Researcher: How does an antibody grip a surface where charged lysines and carboxylates are interspersed with small hydrophobic side chains? That is the problem at this helix-and-strand site on small ribosomal subunit protein bS16.

The target sequence is MLKLRLTRLGDKKRPSYRIVAMEALSKRDGGAIAYLGNYFPLEDSKVVLKEEEILNYLKNGAQPTRTVKSILVKAGLWAKFEESKKK

The starting antibody Fv is VH: QVQLQQSGAEVKKPGESLKISCKGSGYTFAYYNLGWVRQMPGKGLEWMGIIYPSDSDTRYSPSFQGQVTISADKSISTAYMQWSSLKASDTAMYYCARQHVYSGNVLEINLGGPFGIWGQGTMVTVSS VL: DIQMTQSPSTLSASVGDRVTITCRASQSIGSDLAWYQQKPGKAPKLLIYQASNLDSGVPSRFSGSESGTEFTLTISSLQPDDFATYYCQQTYRRPYTFGQGTKLEIK

The predicted pose of the binder on its target:
Amino acid sequence: MLKLRLTRLGDKKRPSYRIVAMEALSKRDGGAIAYLGNYFPLEDSKVVLKEEEILNYLKNGAQPTRTVKSILVKAGLWAKFEESKKK
Amino acid sequence: QVQLQQSGAEVKKPGESLKISCKGSGYTFAYYNLGWVRQMPGKGLEWMGIIYPSDSDTRYSPSFQGQVTISADKSISTAYMQWSSLKASDTAMYYCARQHVYSGNVLEINLGGPFGIWGQGTMVTVSS
Amino acid sequence: DIQMTQSPSTLSASVGDRVTITCRASQSIGSDLAWYQQKPGKAPKLLIYQASNLDSGVPSRFSGSESGTEFTLTISSLQPDDFATYYCQQTYRRPYTFGQGTKLEIK
Repeated sequence: MLKLRLTRLGDKKRPSYRIVAMEALSKRDGGAIAYLGNYFPLEDSKVVLKEEEILNYLKNGAQPTRTVKSILVKAGLWAKFEESKKK
Repeated sequence: QVQLQQSGAEVKKPGESLKISCKGSGYTFAYYNLGWVRQMPGKGLEWMGIIYPSDSDTRYSPSFQGQVTISADKSISTAYMQWSSLKASDTAMYYCARQHVYSGNVLEINLGGPFGIWGQGTMVTVSS
Repeated sequence: DIQMTQSPSTLSASVGDRVTITCRASQSIGSDLAWYQQKPGKAPKLLIYQASNLDSGVPSRFSGSESGTEFTLTISSLQPDDFATYYCQQTYRRPYTFGQGTKLEIK
């Protein structure tokens, strides 16, 4: 089962994150299958999102963590995903 | 059709409390962010704040922090703005607005964006 | 806070004129700028987002451009329906500030 999750970058005092696709049973951070974007909570919650790739992973059953889903909702990408299901 | 319907005009005295509402219809309320904009008589637009109904995360302009409370009730698709003690300077038109969602191959955004759908406004008059 | 300064404050023009309204940001905001039209007694209407993208249903005579921190709204051939007040808004960093407005009047 693929997950969409955050992996921490940067210092514990100035955290930033990558958004990645990886296997749920992966035991290591180096197990990421794809880079999907960034999240910078200290930079006014700026996000970088690869829209098409994220939507494709979601369409194919990838499960975001609660935190990643929150980011996708706030960015408007979750609404696009939900609209695509009404085909 | 997507609509934001705001509560009716209010005439108040200084010191009174007030809660105005903004009801969303024609879309899934929890999936879209709502903001509030003030327009004093004869003046321009002022961004007041935004609420993310999905988790109730609320962000205020520094000019309005502590002056108003923004909230939402997802079960009835309604957002609110509330004053505990009105001032004459609160006399204004208040708009709610839904964030416009746009597309790109790589999105680089702060979680806000422009307002694509607007309510009709609620006129609040506070006279001493 | 990022200040948005519009010019001119008031613009008089005739039907058919080409008009330009300018908005300057106090710092870099990338392309995160929107333009709104507001008529008396009505809510604002989104015209342009991300500096140059027309919102759905907006006439093609409206266009937006950018150069550095200066943003321009252009109406190529003014129509009677275009007499209104125009606002820019930066959407780069909270608080998402508006410009002070430009009133476009019939001459």

Modeller: Every structure and binding effect here is computed, not measured. HC and LC mark the antibody's heavy and light chains, and unprefixed residues belong to the target. Numbering runs sequentially along each chain, without an antibody scheme.

Researcher: In CDR-H3, HC L111 rests against V47, K74 and A75. What does HC L111F do?

Modeller: Predicted affinity rises, and this becomes the working design. Phenylalanine touches the same residues, so its larger ring probably fills the space between strand and helix more fully.

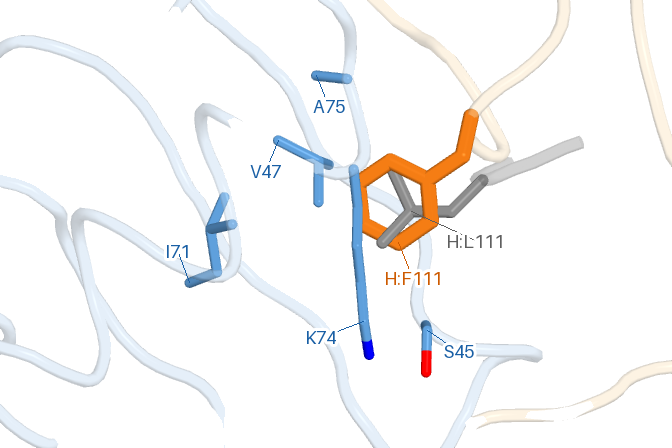
HC L111F near V47, K74 and A75, with the old side chain gray, the new one orange and target residues blue. In every panel, a dashed line is a polar contact in that particular model; the discussion ignores those that don't recur across predictions.

Researcher: And HC Y31M+I109W? The CDR-H1 tyrosine lies against W78 and E82, while the CDR-H3 isoleucine touches V47 and A75 and hydrogen-bonds to V47, backbone to backbone.

Modeller: The pair is predicted to be harmless, but without a gain the working design stays. Methionine keeps the tyrosine's partners and adds A79. Tryptophan trades the isoleucine's contacts for K46, perhaps because it is too bulky to sit in the same place. A gain could be masking a loss.

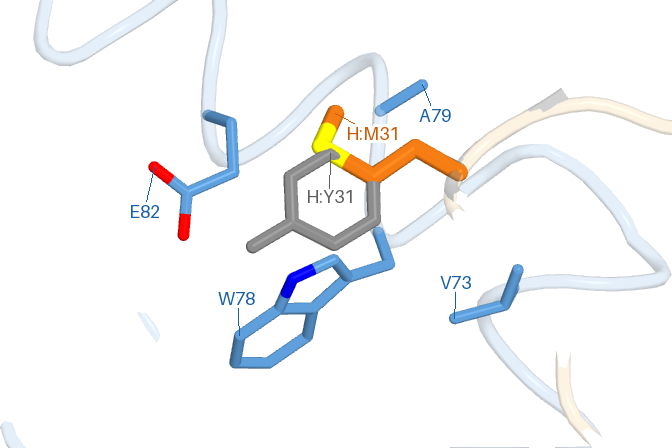
HC Y31M beside V73, W78, A79 and E82.

Researcher: HC Y52, in CDR-H2, leans on K74. What about HC Y52D?

Modeller: Predicted affinity falls sharply, and no reliable binding arrangement emerges. An acid beside a lysine sounds attractive, but aspartate gives up the broad ring and may crowd negative charge near HC D55 and HC D57, which already pair with K74 in the starting design.

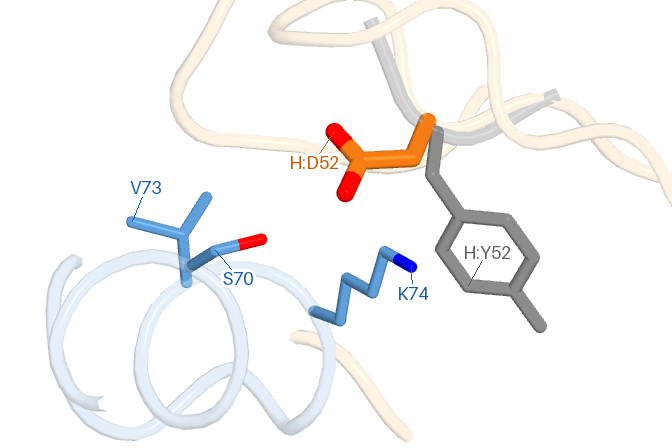
HC Y52D laid onto the earlier pose, near S70, V73 and K74.

Researcher: Take HC R59K+S103R. The CDR-H2 arginine forms a salt bridge with D44 and a hydrogen bond with S45, and the CDR-H3 serine only grazes K80.

Modeller: Predicted affinity hardly moves, so neither is kept. The lysine finds no lasting partner, and the new arginine merely brushes E51. The lost bonds seem dispensable, unless the second replacement compensates.

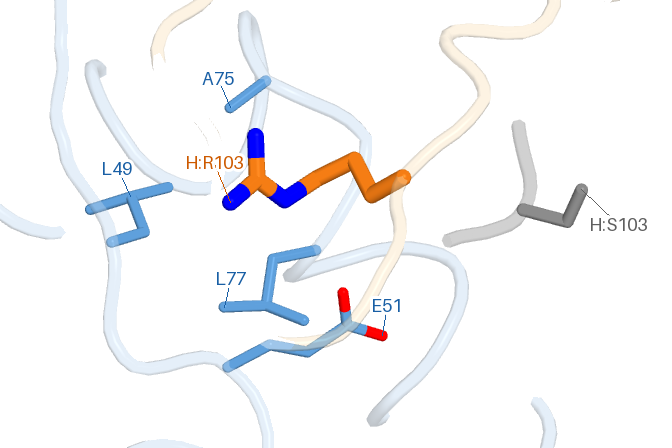
HC S103R near L49, E51, A75 and L77, with the earlier binder laid onto the new pose.

Researcher: How does HC Y52F fare, removing just the hydroxyl from the ring against K74?

Modeller: It is expected to hurt badly. Phenylalanine still meets K74 and also reaches V73, while HC S54 loses its V73 contact. That hardly explains so large a drop. The hydroxyl may help organize the loop, though no bond from it to the target is evident.

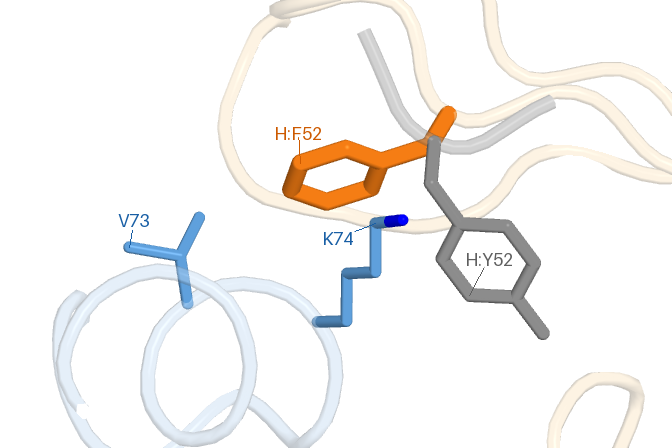
HC Y52F beside V73 and K74.

Researcher: What about HC Y52N+G104S, changing that tyrosine on K74 along with a CDR-H3 glycine that just skims E51?

Modeller: This mutant is predicted to be very harmful, and its placement is uncertain. Given the other replacements of HC Y52, losing tyrosine is probably enough, so the serine cannot be judged.

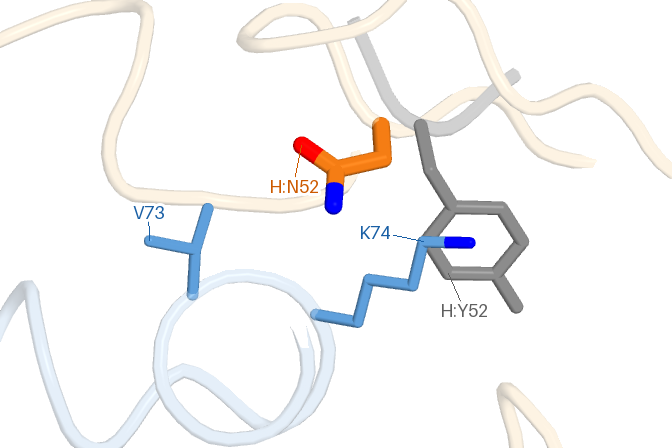
HC Y52N beside V73 and K74.

Researcher: HC N33, in CDR-H1, hydrogen-bonds to the K74 backbone, and HC I109 has its backbone bond and its contacts with V47 and A75. What happens with HC N33A+I109V?

Modeller: Predicted affinity holds level, and the working design stands. Alanine loses the bond, but HC Q99 now binds the K74 backbone, possibly standing in. Valine retains the backbone bond and the A75 contact. Elsewhere, HC N110 meets K46 and HC F111 meets Y39, while HC S54 leaves V73.

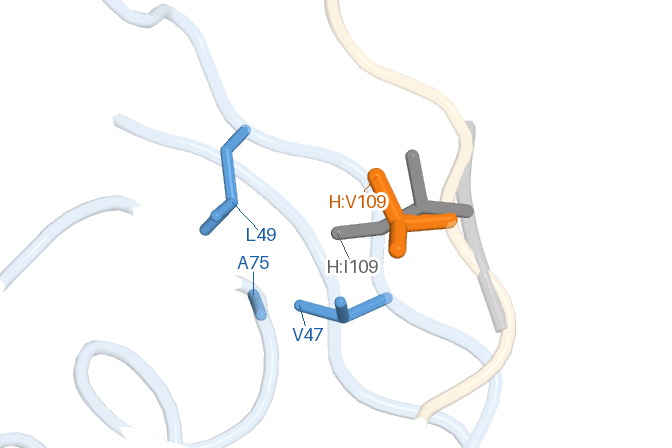
HC I109V near V47, L49 and A75.

Researcher: And HC S54Y+I109V? The CDR-H2 serine touches V73, and the isoleucine again starts against V47 and A75.

Modeller: Together they are expected to enhance affinity, and both enter the working design. Tyrosine spreads along the helix over K69, S70 and V73, whereas valine keeps only the backbone bond to V47. The added coverage is a plausible cause, but neither replacement appears alone, so the credit belongs to the pair.

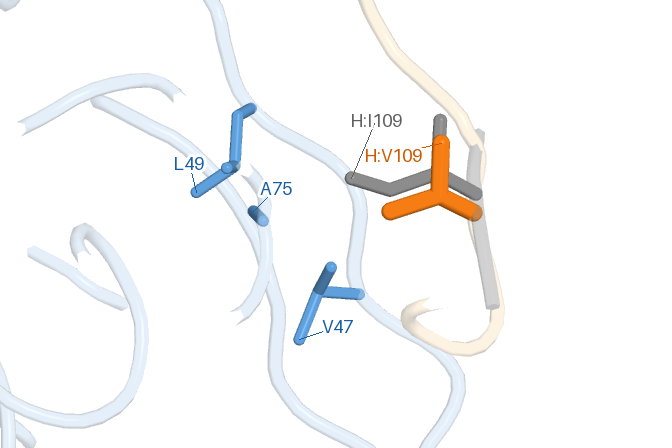
HC I109V, from HC S54Y+I109V, near V47, L49 and A75.

Researcher: HC V106, in CDR-H3, makes only glancing contact with V48 and L49. What does HC V106E change?

Modeller: It is predicted to be harmless but no better, and is left out. Glutamate has no stable partner, and HC V101 slips off G76. This position probably faces enough solvent to accept a charge.

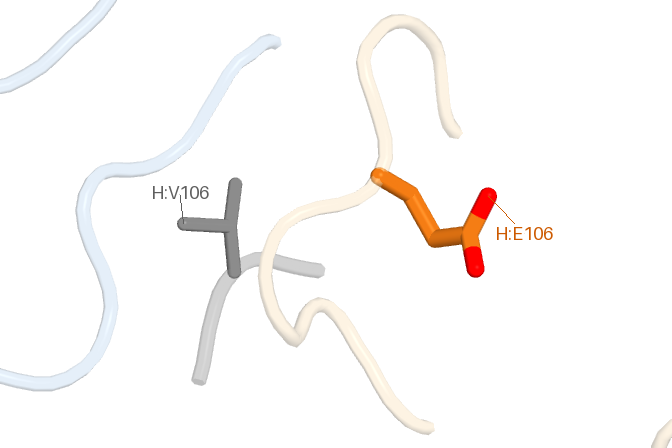
HC V106E, with the earlier binder laid onto the new pose and no target residue close enough to draw.

Researcher: Consider HC Y52F+E108V. The tyrosine rests on K74, and the CDR-H3 glutamate lies against K46 and V48, forming a salt bridge with K46.

Modeller: Predicted affinity falls. Both new side chains keep the packing, but the salt bridge goes, as does a hydrogen bond from HC D55 to S70. New contacts with A75, A79 and K80 evidently do not make up the loss. HC Y52F is the likelier cause, given its earlier result alone.

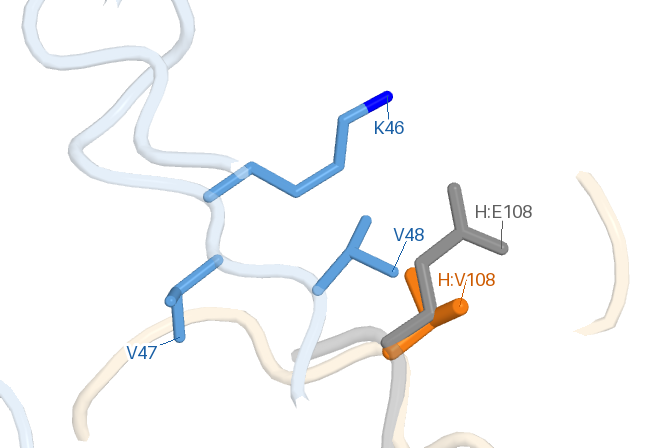
HC E108V beside K46, V47 and V48.

Researcher: What of HC N33E+V109Q, where the asparagine bonds to the K74 backbone and the valine pairs its own backbone with V47?

Modeller: They are expected to reduce affinity greatly, with no trustworthy model of the complex. Glutamate cannot donate a hydrogen bond as asparagine can, and may bury a charge, while glutamine brings a polar group near V47 and A75. Either could be responsible.

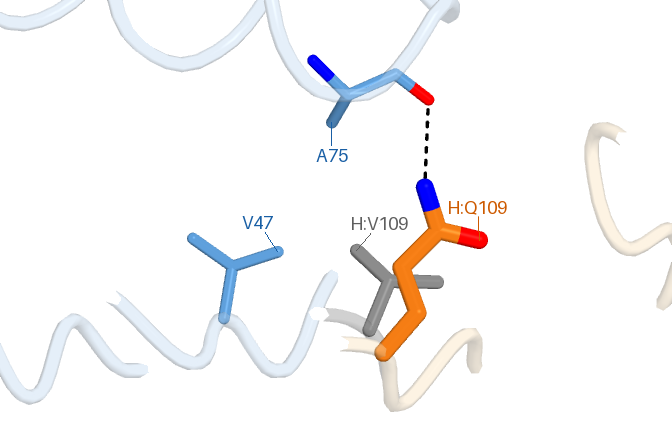
HC V109Q beside V47 and A75.

Researcher: HC Y31 now sits against V73, W78 and E82. How about HC Y31R?

Modeller: A steep fall in affinity is predicted, and the binding arrangement becomes doubtful. Arginine might have paired with E82, but the hydrophobic surface of V73 and W78 seems to matter more. That fits the earlier tolerance of methionine in a double mutant.

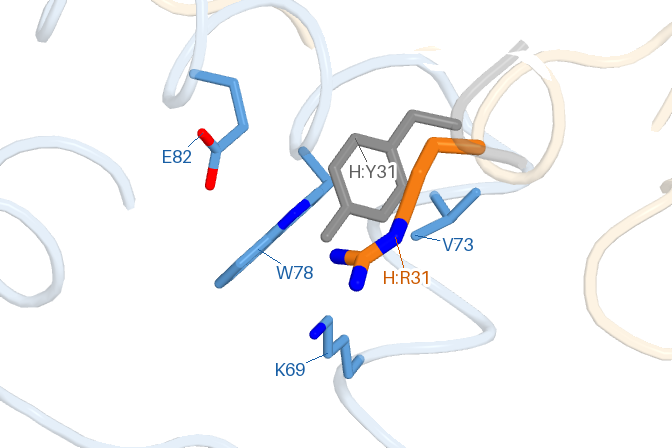
HC Y31R laid onto the earlier pose, near K69, V73, W78 and E82.

Researcher: HC D55 makes a hydrogen bond to S70 and a salt bridge to K74. What follows from HC D55F?

Modeller: It is predicted to be strongly harmful. The ring settles on S70 and V73 but can make neither bond, and HC Y54 loses touch with S70. The mutant gains contacts with A79 and K80, plus a salt bridge from LC D32 to K46, yet these apparently cannot replace the aspartate's interactions.

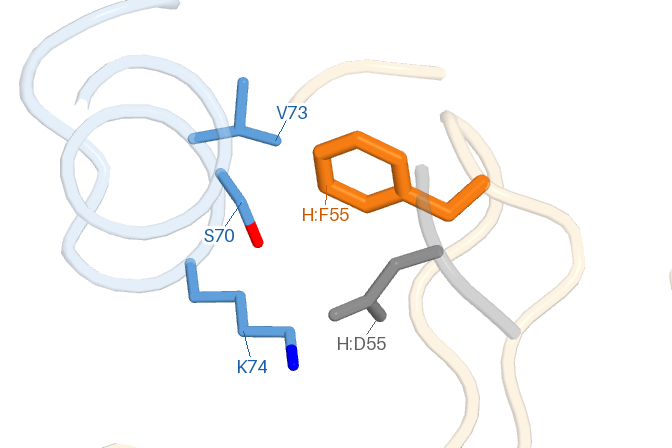
HC D55F beside S70, V73 and K74.

Researcher: In CDR-L3, LC R93 is only just in reach of D44. What does LC R93G do?

Modeller: Predicted affinity is essentially unchanged, as is the working design. Glycine makes no consistent contact, suggesting that the arginine adds little despite the nearby opposite charge.

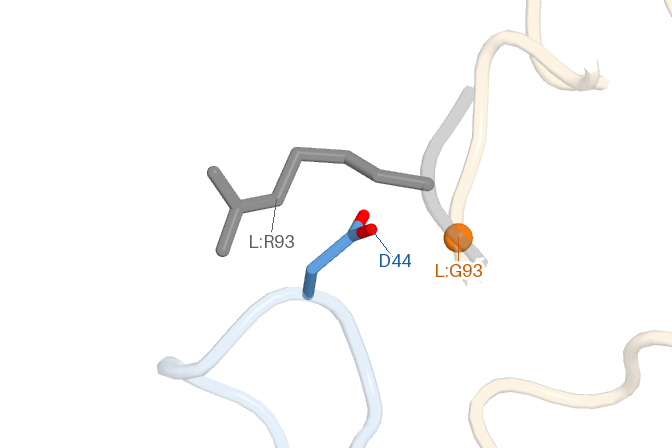
LC R93G near D44.

Researcher: And HC A30E+E108V? The CDR-H1 alanine grazes V73, while the glutamate has its K46 salt bridge and its packing on K46 and V48.

Modeller: The combination is expected to be neutral and is not carried forward. The new glutamate still only grazes V73, and valine preserves the packing. The K46 salt bridge and the bond from HC D55 to S70 disappear, while HC F111 reaches Y39, LC R94 presses against D44 and LC Y96 hydrogen-bonds to it. That salt bridge therefore looks replaceable.

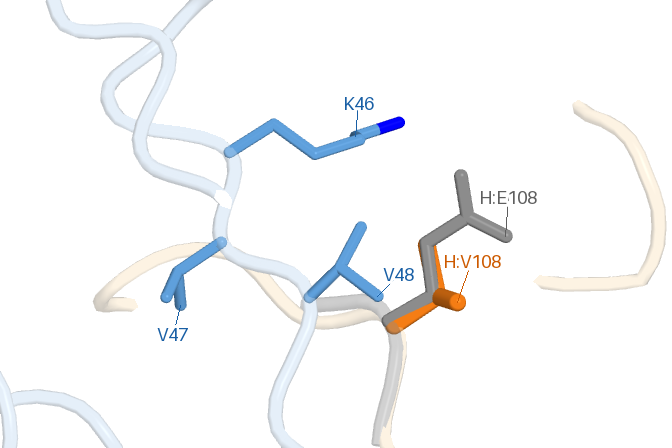
HC E108V, from HC A30E+E108V, beside K46, V47 and V48.

Researcher: What about HC Y31R+Y54F? The first tyrosine covers V73, W78 and E82, and the second K69, S70 and V73.

Modeller: This is expected to hurt severely, and the antibody cannot be placed reliably. HC Y31R does as much alone, so the result says little about the hydroxyl of HC Y54.

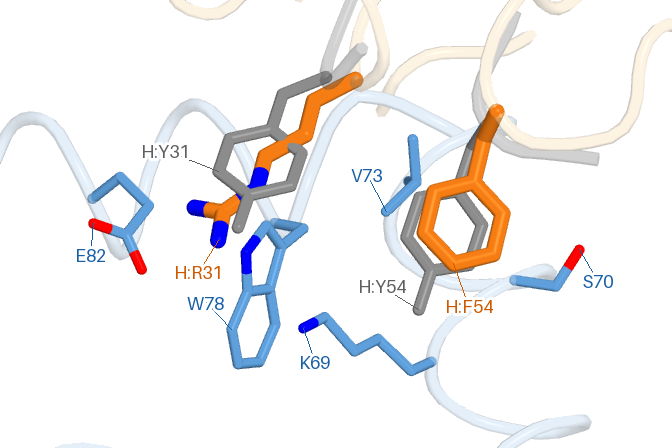
HC Y31R+Y54F laid onto the earlier pose, near K69, S70, V73, W78 and E82.

Researcher: HC D57, in CDR-H2, also forms a salt bridge with K74. What is the effect of HC D57Y?

Modeller: Predicted affinity drops a long way, with no dependable structure for the complex. Tyrosine removes a charge partner of K74 and adds bulk, and either may unsettle the loop.

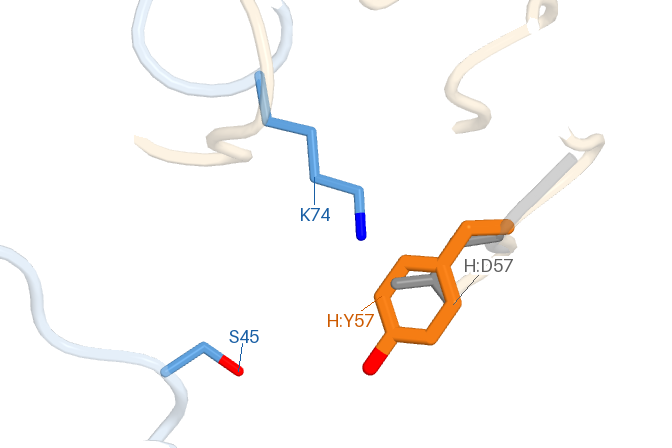
HC D57Y laid onto the earlier pose, near S45 and K74.

Researcher: Which design comes out best overall?

Modeller: HC S54Y+I109V+L111F, with a confidently modelled interface and predicted affinity far above the start.

Its sequence is VH: QVQLQQSGAEVKKPGESLKISCKGSGYTFAYYNLGWVRQMPGKGLEWMGIIYPYDSDTRYSPSFQGQVTISADKSISTAYMQWSSLKASDTAMYYCARQHVYSGNVLEVNFGGPFGIWGQGTMVTVSS VL: DIQMTQSPSTLSASVGDRVTITCRASQSIGSDLAWYQQKPGKAPKLLIYQASNLDSGVPSRFSGSESGTEFTLTISSLQPDDFATYYCQQTYRRPYTFGQGTKLEIK

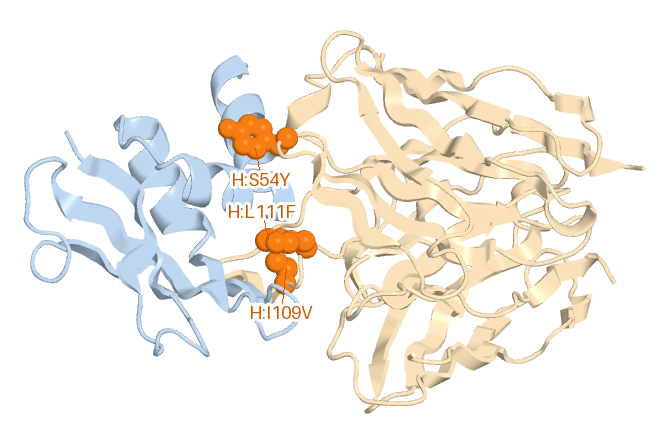
The final complex, with the target pale blue, the binder pale orange and side chains that differ from the start as orange spheres.

Researcher: What does this target want from a binder?

Modeller: The predictions favor surrounding K74, with aspartates at HC 55 and HC 57 for its charge, tyrosine at HC 52 against its side chain, and phenylalanine at HC 111, which in the final model also reaches S45, V47, I71 and A75. Along the helices, they favor hydrophobic bulk at HC 31 and tyrosine at HC 54, the latter supported only together with valine at HC 109. CDR-H3 pairs its backbone with V47, L49 and E51 through HC 109, HC 107 and HC 105, and a compact hydrophobic side chain suits HC 109.

There appears to be more freedom at HC 106 and LC 93 and, judging from paired replacements, at HC 30, HC 59, HC 103 and HC 108. The predictions argue against exchanging the K74-binding aspartates for rings, putting arginine at HC 31, combining glutamate at HC 33 with glutamine at HC 109, or replacing HC Y52, even with phenylalanine.